User: The target is the Tat pathway signal sequence domain protein from Thiocapsa.
Target sequence: MNHRNLMQALLLLSIGTFTGIGSAQEIKLELNKMEPQPETKACRAYLVFDNSAGPAIEALQLDLILFDQAGVIVRRLAVDTAPLRAAKTTVKLFDIPVLDCADIRRILINEVLECRDAEGPQTDCIERLTLSTRAETQLVK
Starting antibody Fv, numbered sequentially along each chain: VH: QVQLVQSGAEVKKPGASVKVSCKAFGYTFTNSLLHWVRQAPGQGLEWVGWIYPDWGMWNYAQKFQGRVTMTRDTSISTAYMELSRLRSDDTAVYYCARNTKKGYAMAIWGQGTMVTVSS VL: DIQMTQSPSSVSASVGDRVTIACRASESIDKYLNWYQQRPGKAPQLLIYAADHLESGVPSRFSGSGSGTDFTLTINSLQPEDFATYYCQQYDHEEFTFGGGTKLEIK

Modelled complex:
């Protein structure tokens, strides 16, 4: 909270030294809803990306691991969630095939396979991601 | 009206890569999974993987992990499958197929692309 | 992986005959099974989805049945255009797997 009020000051200068560093190029990713699609035996995930703090994202490839209610891995997916425009919240929907929503306890962002913004390839995108969920399904990194 | 049209036959040497295209007509390209399935001469069908064109979600069969890349260009309703480090047992007809909303049935198939790998 | 075993691997029959083709899954796949027809030199075509539902435009002489591990495709009153190879495919689990195929030869 307090370091957000300092974001203006850190905009160009903060280097792991003080409050506000956490505002640098943050991407907020919320798992908003998991909606069953019984006709296709799929689970529709609604992902909300808030890219208001950083540059446009041209590639953001995530390695996702899905765990069932017993904690066992049931699916691994790779997704490219880009493009994400600067100063914009974007909603992305995708159907996880052949899996009931009730069978997905946790989604792990295991690795960022590729990350590229307007300035080229980046290596810190896992750290830029701030995760939350409004669903019963956990979203972690 | 609804159809998938694939790129032409390819002849490659071992160690090369091939990129097969699949252009969609008559439906909204981003709303359906697109499968890739191959068939070696005289053999059965083998699932390679799928891509979801909307934002580039994919899953590959274990056998092809690390050698296959599935991509798309939504501006021209076209999917691509690239297979690298080709070997002679990759010789096959490669099909793209549109997933239906009635389970994971492949109702619309491309005409197939023959890829021949020979030294 | 779920192994899909088809039998017989080939069958010869006459026009007008009734033919059945079997498909067995290595573990239960409920009803999540599709059947495809592939004519020589052509792409496969969907016949049956969800074990027993005819795809639109498929002649009613085709029917599917089964659940769990044992499934059949039946062709009543065989026609000359039914010369093809038939494949089952499960979609209960990724990776999606096909049976080895059954070649139907018309005498």
């Amino acid at each position: 909270m307090n370091h957000r009020n300092l974001m203006q000051a850190l905009l160009l200068l903060s280097i792991g030294t003080f409050t506000g560093i956490g505002s640098a190029q943050e991407i907020k990713l919320e798992l908003n809803k998991m909606e069953p699609q019984p006709e296709t035996k799929a689970c529709r995930a609604y992902l909300v990306f808030d890219n208001s703090a950083g540059p446009a994202i041209e590639a953001l490839q995530l390695d996702l691991i899905l765990f069932d209610q017993a904690g066992v891995i049931v699916r691994r997916l790779a997704v490219d969630t880009a493009p994400l425009r600067a100063a914009k919240t974007t909603v992305k929907l995708f159907d996880i095939p052949v899996l009931d929503c009730a069978d997905i306890r946790r989604i792990l962002i295991n690795e960022v396979l590729e990350c590229r913004d307007a300035e080229g390839p980046q290596t810190d995108c896992i750290e830029r991601l701030t995760l939350s969920t409004r669903a019963e399904t956990q979203l972690v990194k | 009206q609804v159809q998938l049209v694939q790129s032409g036959a390819e002849v490659k040497k071992p160690g090369a890569s091939v990129k097969v295209s699949c252009k969609a007509f008559g439906y909204t390209f981003t709303n359906s999974l697109l499968h890739w399935v191959r068939q070696a001469p005289g053999q059965g069908l083998e699932w390679v993987g799928w891509i979801y064109p909307d934002w580039g979600m994919w899953n590959y069969a274990q056998k092809f992990q690390g050698r296959v890349t599935m991509t798309r260009d939504t501006s021209i309703s076209t999917a691509y499958m690239e297979l690298s480090r080709l070997r002679s047992d990759d010789t096959a007809v490669y099909y793209c197929a549109r997933n239906t909303k009635k389970g994971y049935a492949m109702a619309i198939w491309g005409q197939g692309t023959m890829v021949t790998v020979s030294s | 992986d779920i192994q899909m075993t088809q039998s017989p691997s080939s069958v010869s029959a006459s026009v007008g005959d009734r033919v059945t083709i079997a498909c067995r899954a290595s573990e239960s796949i409920d009803k999540y099974l599709n059947w495809y027809q592939q004519r020589p030199g052509k792409a496969p075509q969907l016949l049956i989805y969800a074990a027993d539902h005819l795809e639109s435009g498929v002649p009613s002489r085709f029917s599917g049945s089964g659940s769990g591990t044992d499934f059949t495709l039946t062709i009543n009153s065989l026609q000359p255009e039914d010369f093809a190879t038939y494949y089952c495919q499960q979609y209960d689990h990724e990776e999606f797997t096909f049976g080895g195929g059954t070649k139907l030869e018309i005498k």

Expert: The structures and binding changes alike come from computational predictions, not measurements.

User: What does heavy-chain D54L+W55R do?

Expert: It is predicted to impair binding. These CDR-H2 swaps replace an acid with a hydrophobic residue and an aromatic ring with a positive charge. Neither design can be placed reliably on the target, so the cause is unclear. The start remains the reference, the design to beat.

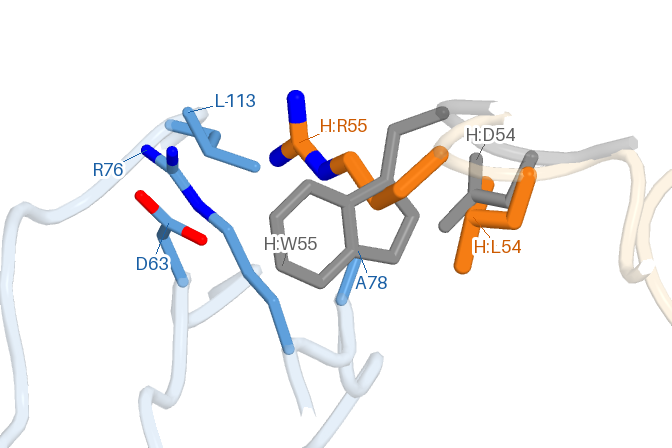
Heavy-chain D54L+W55R, with the old binder overlaid on the new pose, old side chains gray, new ones orange, and target D63, R76, A78 and L113 blue. In every panel, a dashed line is a polar contact in that particular model; some don't hold up in repeat predictions, and the text doesn't count them.

User: And heavy-chain N59Y?

Expert: This variant ranks worse than the reference. A small CDR-H2 amide becomes a bulky aromatic, but the pose is too uncertain to show what it meets.

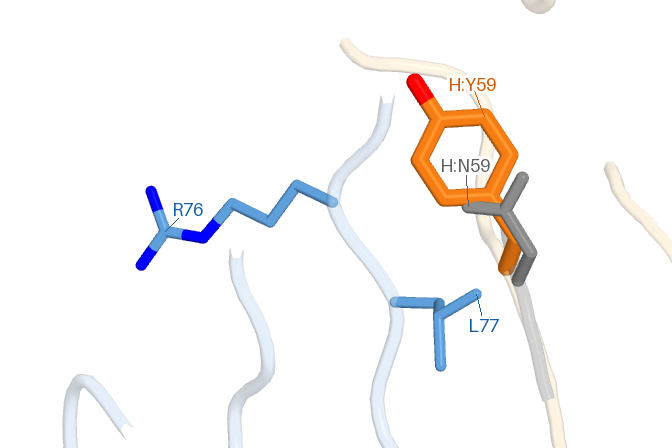
Heavy-chain N59Y with target R76 and L77.

User: What about heavy-chain W50Y+W55I with light-chain D92R?

Expert: The combination is predicted to be tolerated, ranking about level, so the reference stays. Unlike the start, it has a defined pose: heavy-chain Y50 rests on target P97, and heavy-chain I55 on target V79 and F94. In CDR-L3, light-chain R92 makes a backbone hydrogen bond to target R75 but also brings two positive charges together, which may offset the packing.

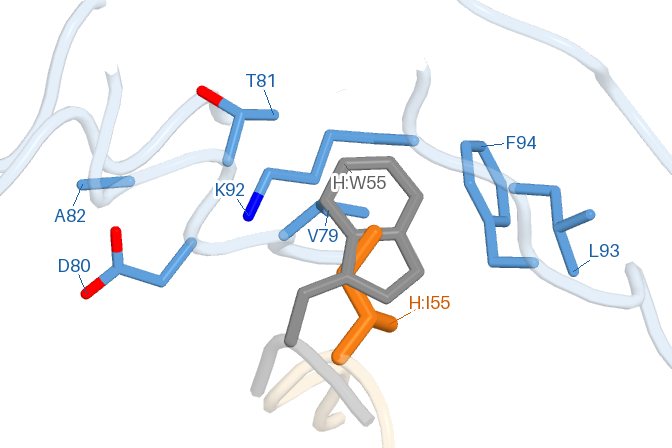
Heavy-chain W55I with target residues including V79, D80 and F94.

User: How does heavy-chain Y52V+W58L fare?

Expert: The predicted effect is negative. Two CDR-H2 aromatics become smaller aliphatic residues, and there is no dependable pose before or after to explain the loss.

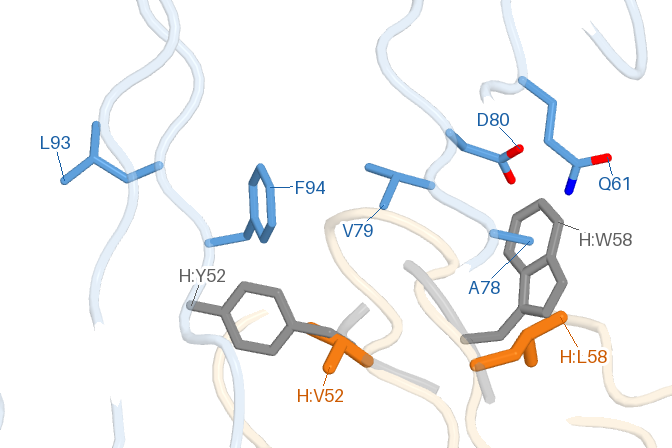
Heavy-chain Y52V+W58L with target Q61, A78, D80 and F94.

User: And heavy-chain L33D+W55Q+W58R?

Expert: Together they are predicted to diminish binding, so the start is still the reference. Three hydrophobic residues across CDR-H1 and CDR-H2 turn polar or charged. The placement remains uncertain, and no single swap can be blamed.

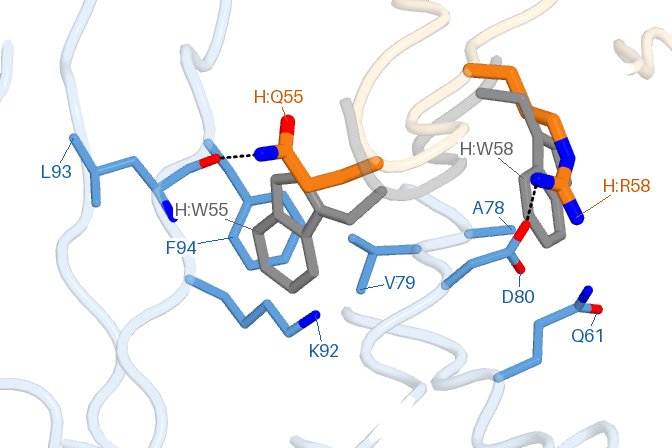
Heavy-chain W55Q+W58R with target Q61, A78, D80 and F94.

User: What happens with heavy-chain W58R alone?

Expert: It is predicted to improve binding and becomes the reference. With tryptophan there was no reliable pose. Now heavy-chain R58 lies against target A78, pairs with its backbone, hydrogen-bonds to target Q61 and forms a salt bridge with target D80.

Arginine probably suits this strand because its long stem can pack while its charged tip reaches polar partners. The previous variant also carried it, suggesting that heavy-chain L33D, W55Q or both outweighed its benefit.

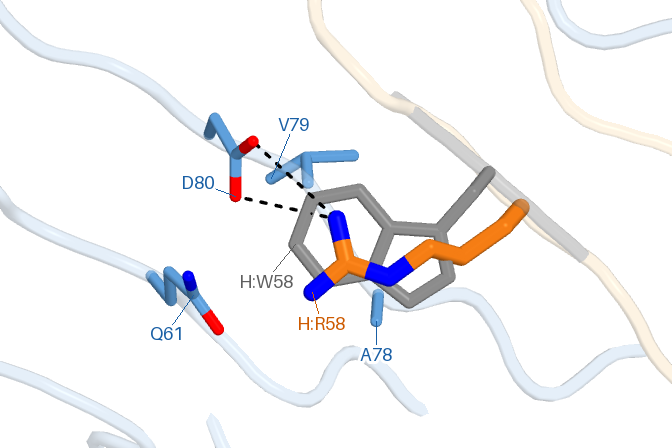
Heavy-chain W58R with target Q61, A78, V79 and D80.

User: What does adding heavy-chain W55Y+M57L do?

Expert: The pair ranks better, and both swaps join the reference. Heavy-chain W55 lay against target K92, L93 and F94 and hydrogen-bonded to the L93 backbone. Tyrosine keeps the F94 contact and the backbone pairing with target D80, but bonds to the backbone of target D95 instead of L93. Heavy-chain L57 covers target L77, V79 and F94, as methionine did.

Elsewhere, heavy-chain Y104 loses a hydrogen bond to the target V98 backbone. The less flexible leucine may suit the hydrophobic patch, though neither swap can be credited separately.

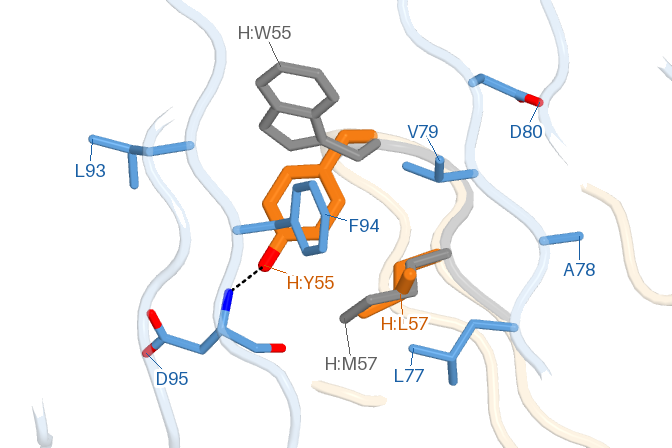
Heavy-chain W55Y+M57L with target L77, V79, D80, F94 and D95.

User: How about heavy-chain Y104L, in CDR-H3?

Expert: This swap is predicted to be severely damaging. The tyrosine nestled against target T40, P97 and V98 and hydrogen-bonded to the T40 backbone. With leucine, the complex no longer has a trustworthy pose. Losing both the flat ring and its hydroxyl plausibly removes an anchor.

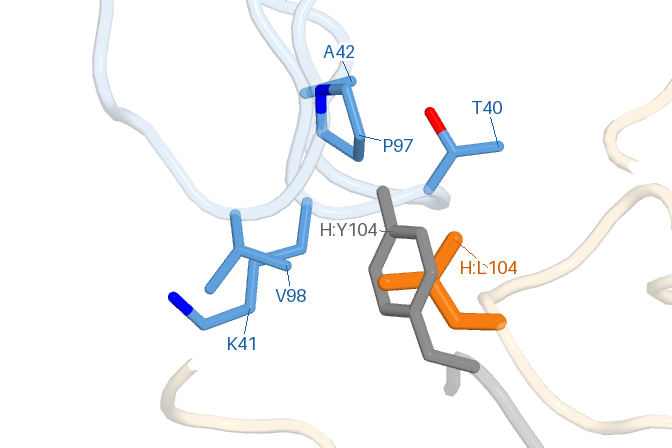
Heavy-chain Y104L with target T40, P97 and V98.

User: And heavy-chain Y104L+M106F?

Expert: It ranks worse than the reference. Leucine only grazes target T40 and V98, without tyrosine's packing or hydrogen bond. Heavy-chain Y55 gains contact with target L93 but loses its bond to the target D95 backbone. The drop is smaller than with Y104L alone, for unclear reasons, since neither residue at heavy-chain 106 touches the target consistently.

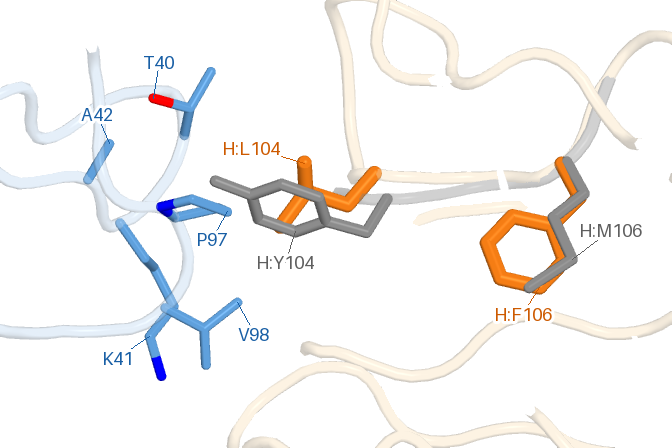
Heavy-chain Y104L+M106F with target T40, P97 and V98.

User: What about heavy-chain Y52I+Y104L with light-chain H93S?

Expert: The predicted effect is strongly negative, and the pose becomes uncertain. In the reference, heavy-chain Y52 has no lasting target contact, and light-chain H93 merely brushes target V98. Removing heavy-chain Y104 could account for the drop, as that swap alone behaves similarly.

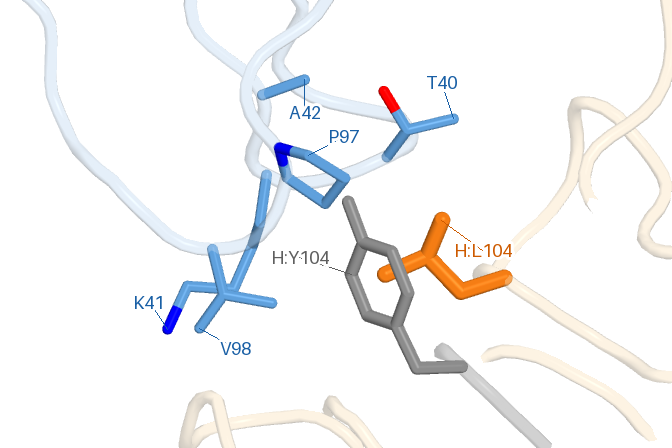
Heavy-chain Y104L with target T40, K41, A42, P97 and V98.

User: How does heavy-chain L57T+R58G with light-chain Y91S compare?

Expert: It is predicted to impair binding greatly, leaving the reference unchanged. Heavy-chain L57 covered target L77, V79 and F94, heavy-chain R58 engaged target Q61, A78 and D80, and light-chain Y91 leaned on target K41. The variant cannot be placed reliably. Its smaller residues probably give up both packing and the salt bridge, in shares that cannot be separated.

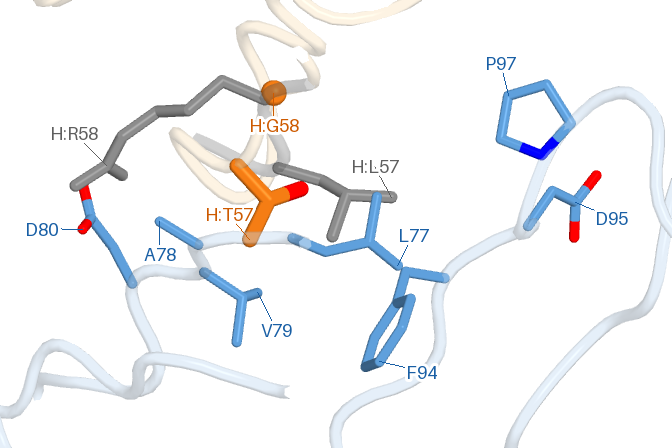
Heavy-chain L57T+R58G, overlaid on the earlier design's pose, with target L77, A78, V79, D80 and F94.

User: And heavy-chain N59Q with light-chain Y32D+Y91H?

Expert: This set is predicted to boost binding greatly and becomes the reference. Heavy-chain Q59 keeps asparagine's contact with target L77 and, one carbon longer, adds a hydrogen bond to target R75. Both light-chain tyrosines rested on target K41. Now light-chain D32, in CDR-L1, forms a salt bridge with that lysine, while light-chain H91 just skims target V98.

Heavy-chain L57 also reaches target I96, and heavy-chain Y104 regains its bond to the target V98 backbone. In exchange, light-chain D92 loses a backbone hydrogen bond to target K41, and light-chain E94 loses its salt bridge with target R75 and its contact with target V98. The new polar pairings may drive the gain, but no variant isolates them.

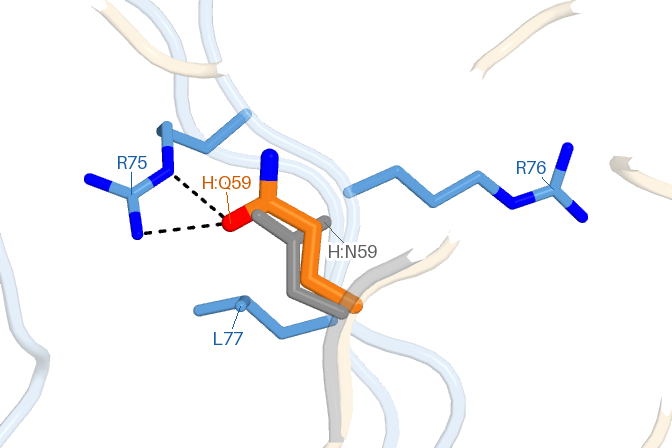
Heavy-chain N59Q with target R75, R76 and L77.

User: What does heavy-chain Y104W do?

Expert: It ranks far worse. Tryptophan still meets target P97 and V98 and bonds to the target T40 backbone, but loses tyrosine's packing against T40 and its bond to the V98 backbone. Heavy-chain L33, heavy-chain L57 and light-chain F96 also lose their packing with target P97, I96 and V98, respectively. The larger ring may push neighboring surfaces apart, so being aromatic appears insufficient here.

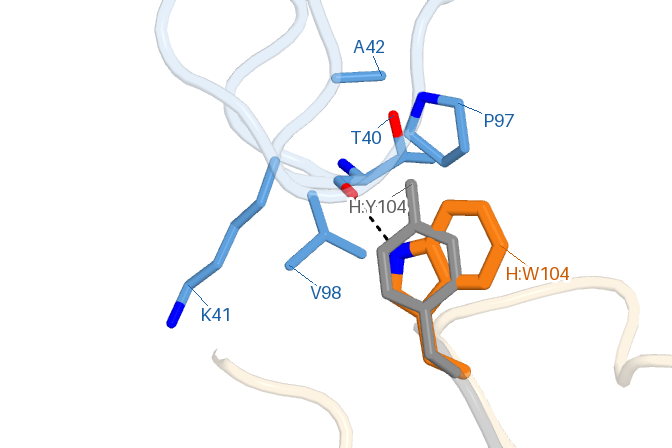
Heavy-chain Y104W with target T40, P97 and V98.

User: How about heavy-chain G56I+K102S?

Expert: These swaps are predicted to diminish binding sharply. Heavy-chain G56 only lightly touched target A78, V79 and D80. Isoleucine presses against D80 and pairs with its backbone, while heavy-chain Y55 loses that pairing. Heavy-chain L33 and L57 also lose contact with target P97 and I96, respectively.

A branched side chain may distort CDR-H2 where glycine fits easily. However, heavy-chain K102S removes a positive charge that grazed target E39, which could also contribute.

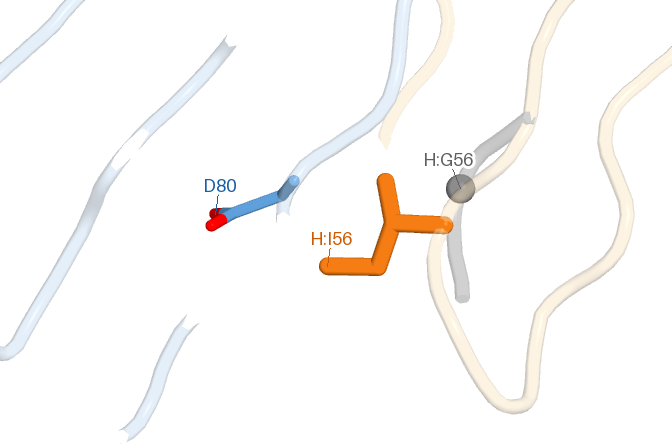
Heavy-chain G56I with target D80.

User: And heavy-chain Y104W with light-chain F96I?

Expert: The predicted effect is negative, so the reference stands. Tryptophan keeps contact with target P97 and V98 but makes neither of tyrosine's hydrogen bonds, and light-chain I96 loses phenylalanine's hold on target V98. Heavy-chain L33 and L57 shed the same contacts as with Y104W alone, and heavy-chain Q59 loses its bond to target R75. The contacts do not explain why this drop is milder than for the single swap.

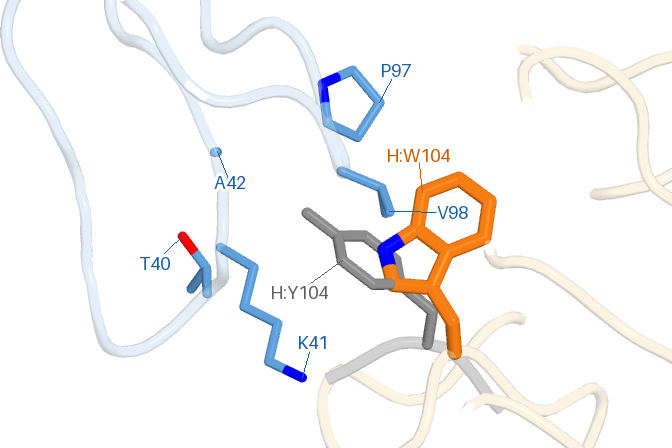
Heavy-chain Y104W with target T40, K41, A42, P97 and V98.

User: Which design is best overall?

Expert: The one carrying heavy-chain W55Y+M57L+R58-containing CDR-H2 and the later polar pairings: in full, heavy-chain W55Y+M57L+W58R+N59Q and light-chain Y32D+Y91H. It ranks far better than the start and has a confidently predicted interface.
Final design: VH: QVQLVQSGAEVKKPGASVKVSCKAFGYTFTNSLLHWVRQAPGQGLEWVGWIYPDYGLRQYAQKFQGRVTMTRDTSISTAYMELSRLRSDDTAVYYCARNTKKGYAMAIWGQGTMVTVSS VL: DIQMTQSPSSVSASVGDRVTIACRASESIDKDLNWYQQRPGKAPQLLIYAADHLESGVPSRFSGSGSGTDFTLTINSLQPEDFATYYCQQHDHEEFTFGGGTKLEIK

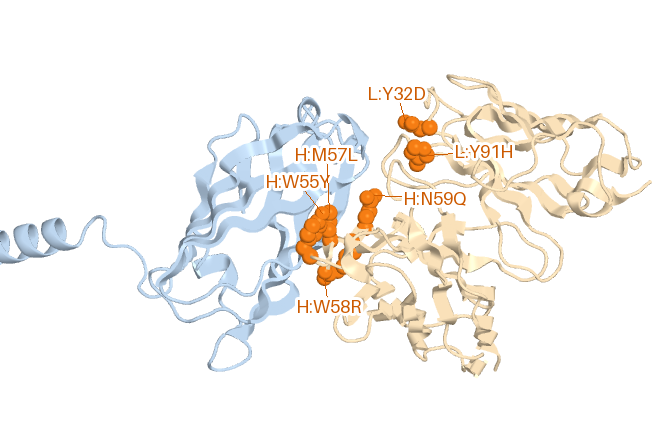
The whole final complex, with the target pale blue, the binder pale orange and side chains that differ from the start as orange spheres.

User: What does this target want from a binder?

Expert: The predictions favor a CDR-H2 that pairs its backbone with the target strand at A78 and D80. Arginine at heavy-chain 58, the only swap to show a gain alone, engages target Q61 and D80, and heavy-chain framework R72 also bridges to D80. Nearby, heavy-chain L33, W50, Y55 and L57 supply aliphatic and aromatic cover for target L77, V79, F94, I96 and P97.

At heavy-chain 104, they favor tyrosine, which fits against target T40, P97 and V98 while bonding to the backbone, with light-chain F96 also covering V98. An acid at light-chain 32 facing target K41 and glutamine at heavy-chain 59 facing target R75 look favorable, though only as part of a group.

The predictions argue against leucine or tryptophan at heavy-chain 104. On the less direct evidence of combined swaps, they also discourage adding bulk at heavy-chain 56 or shrinking heavy-chain 57 and 58.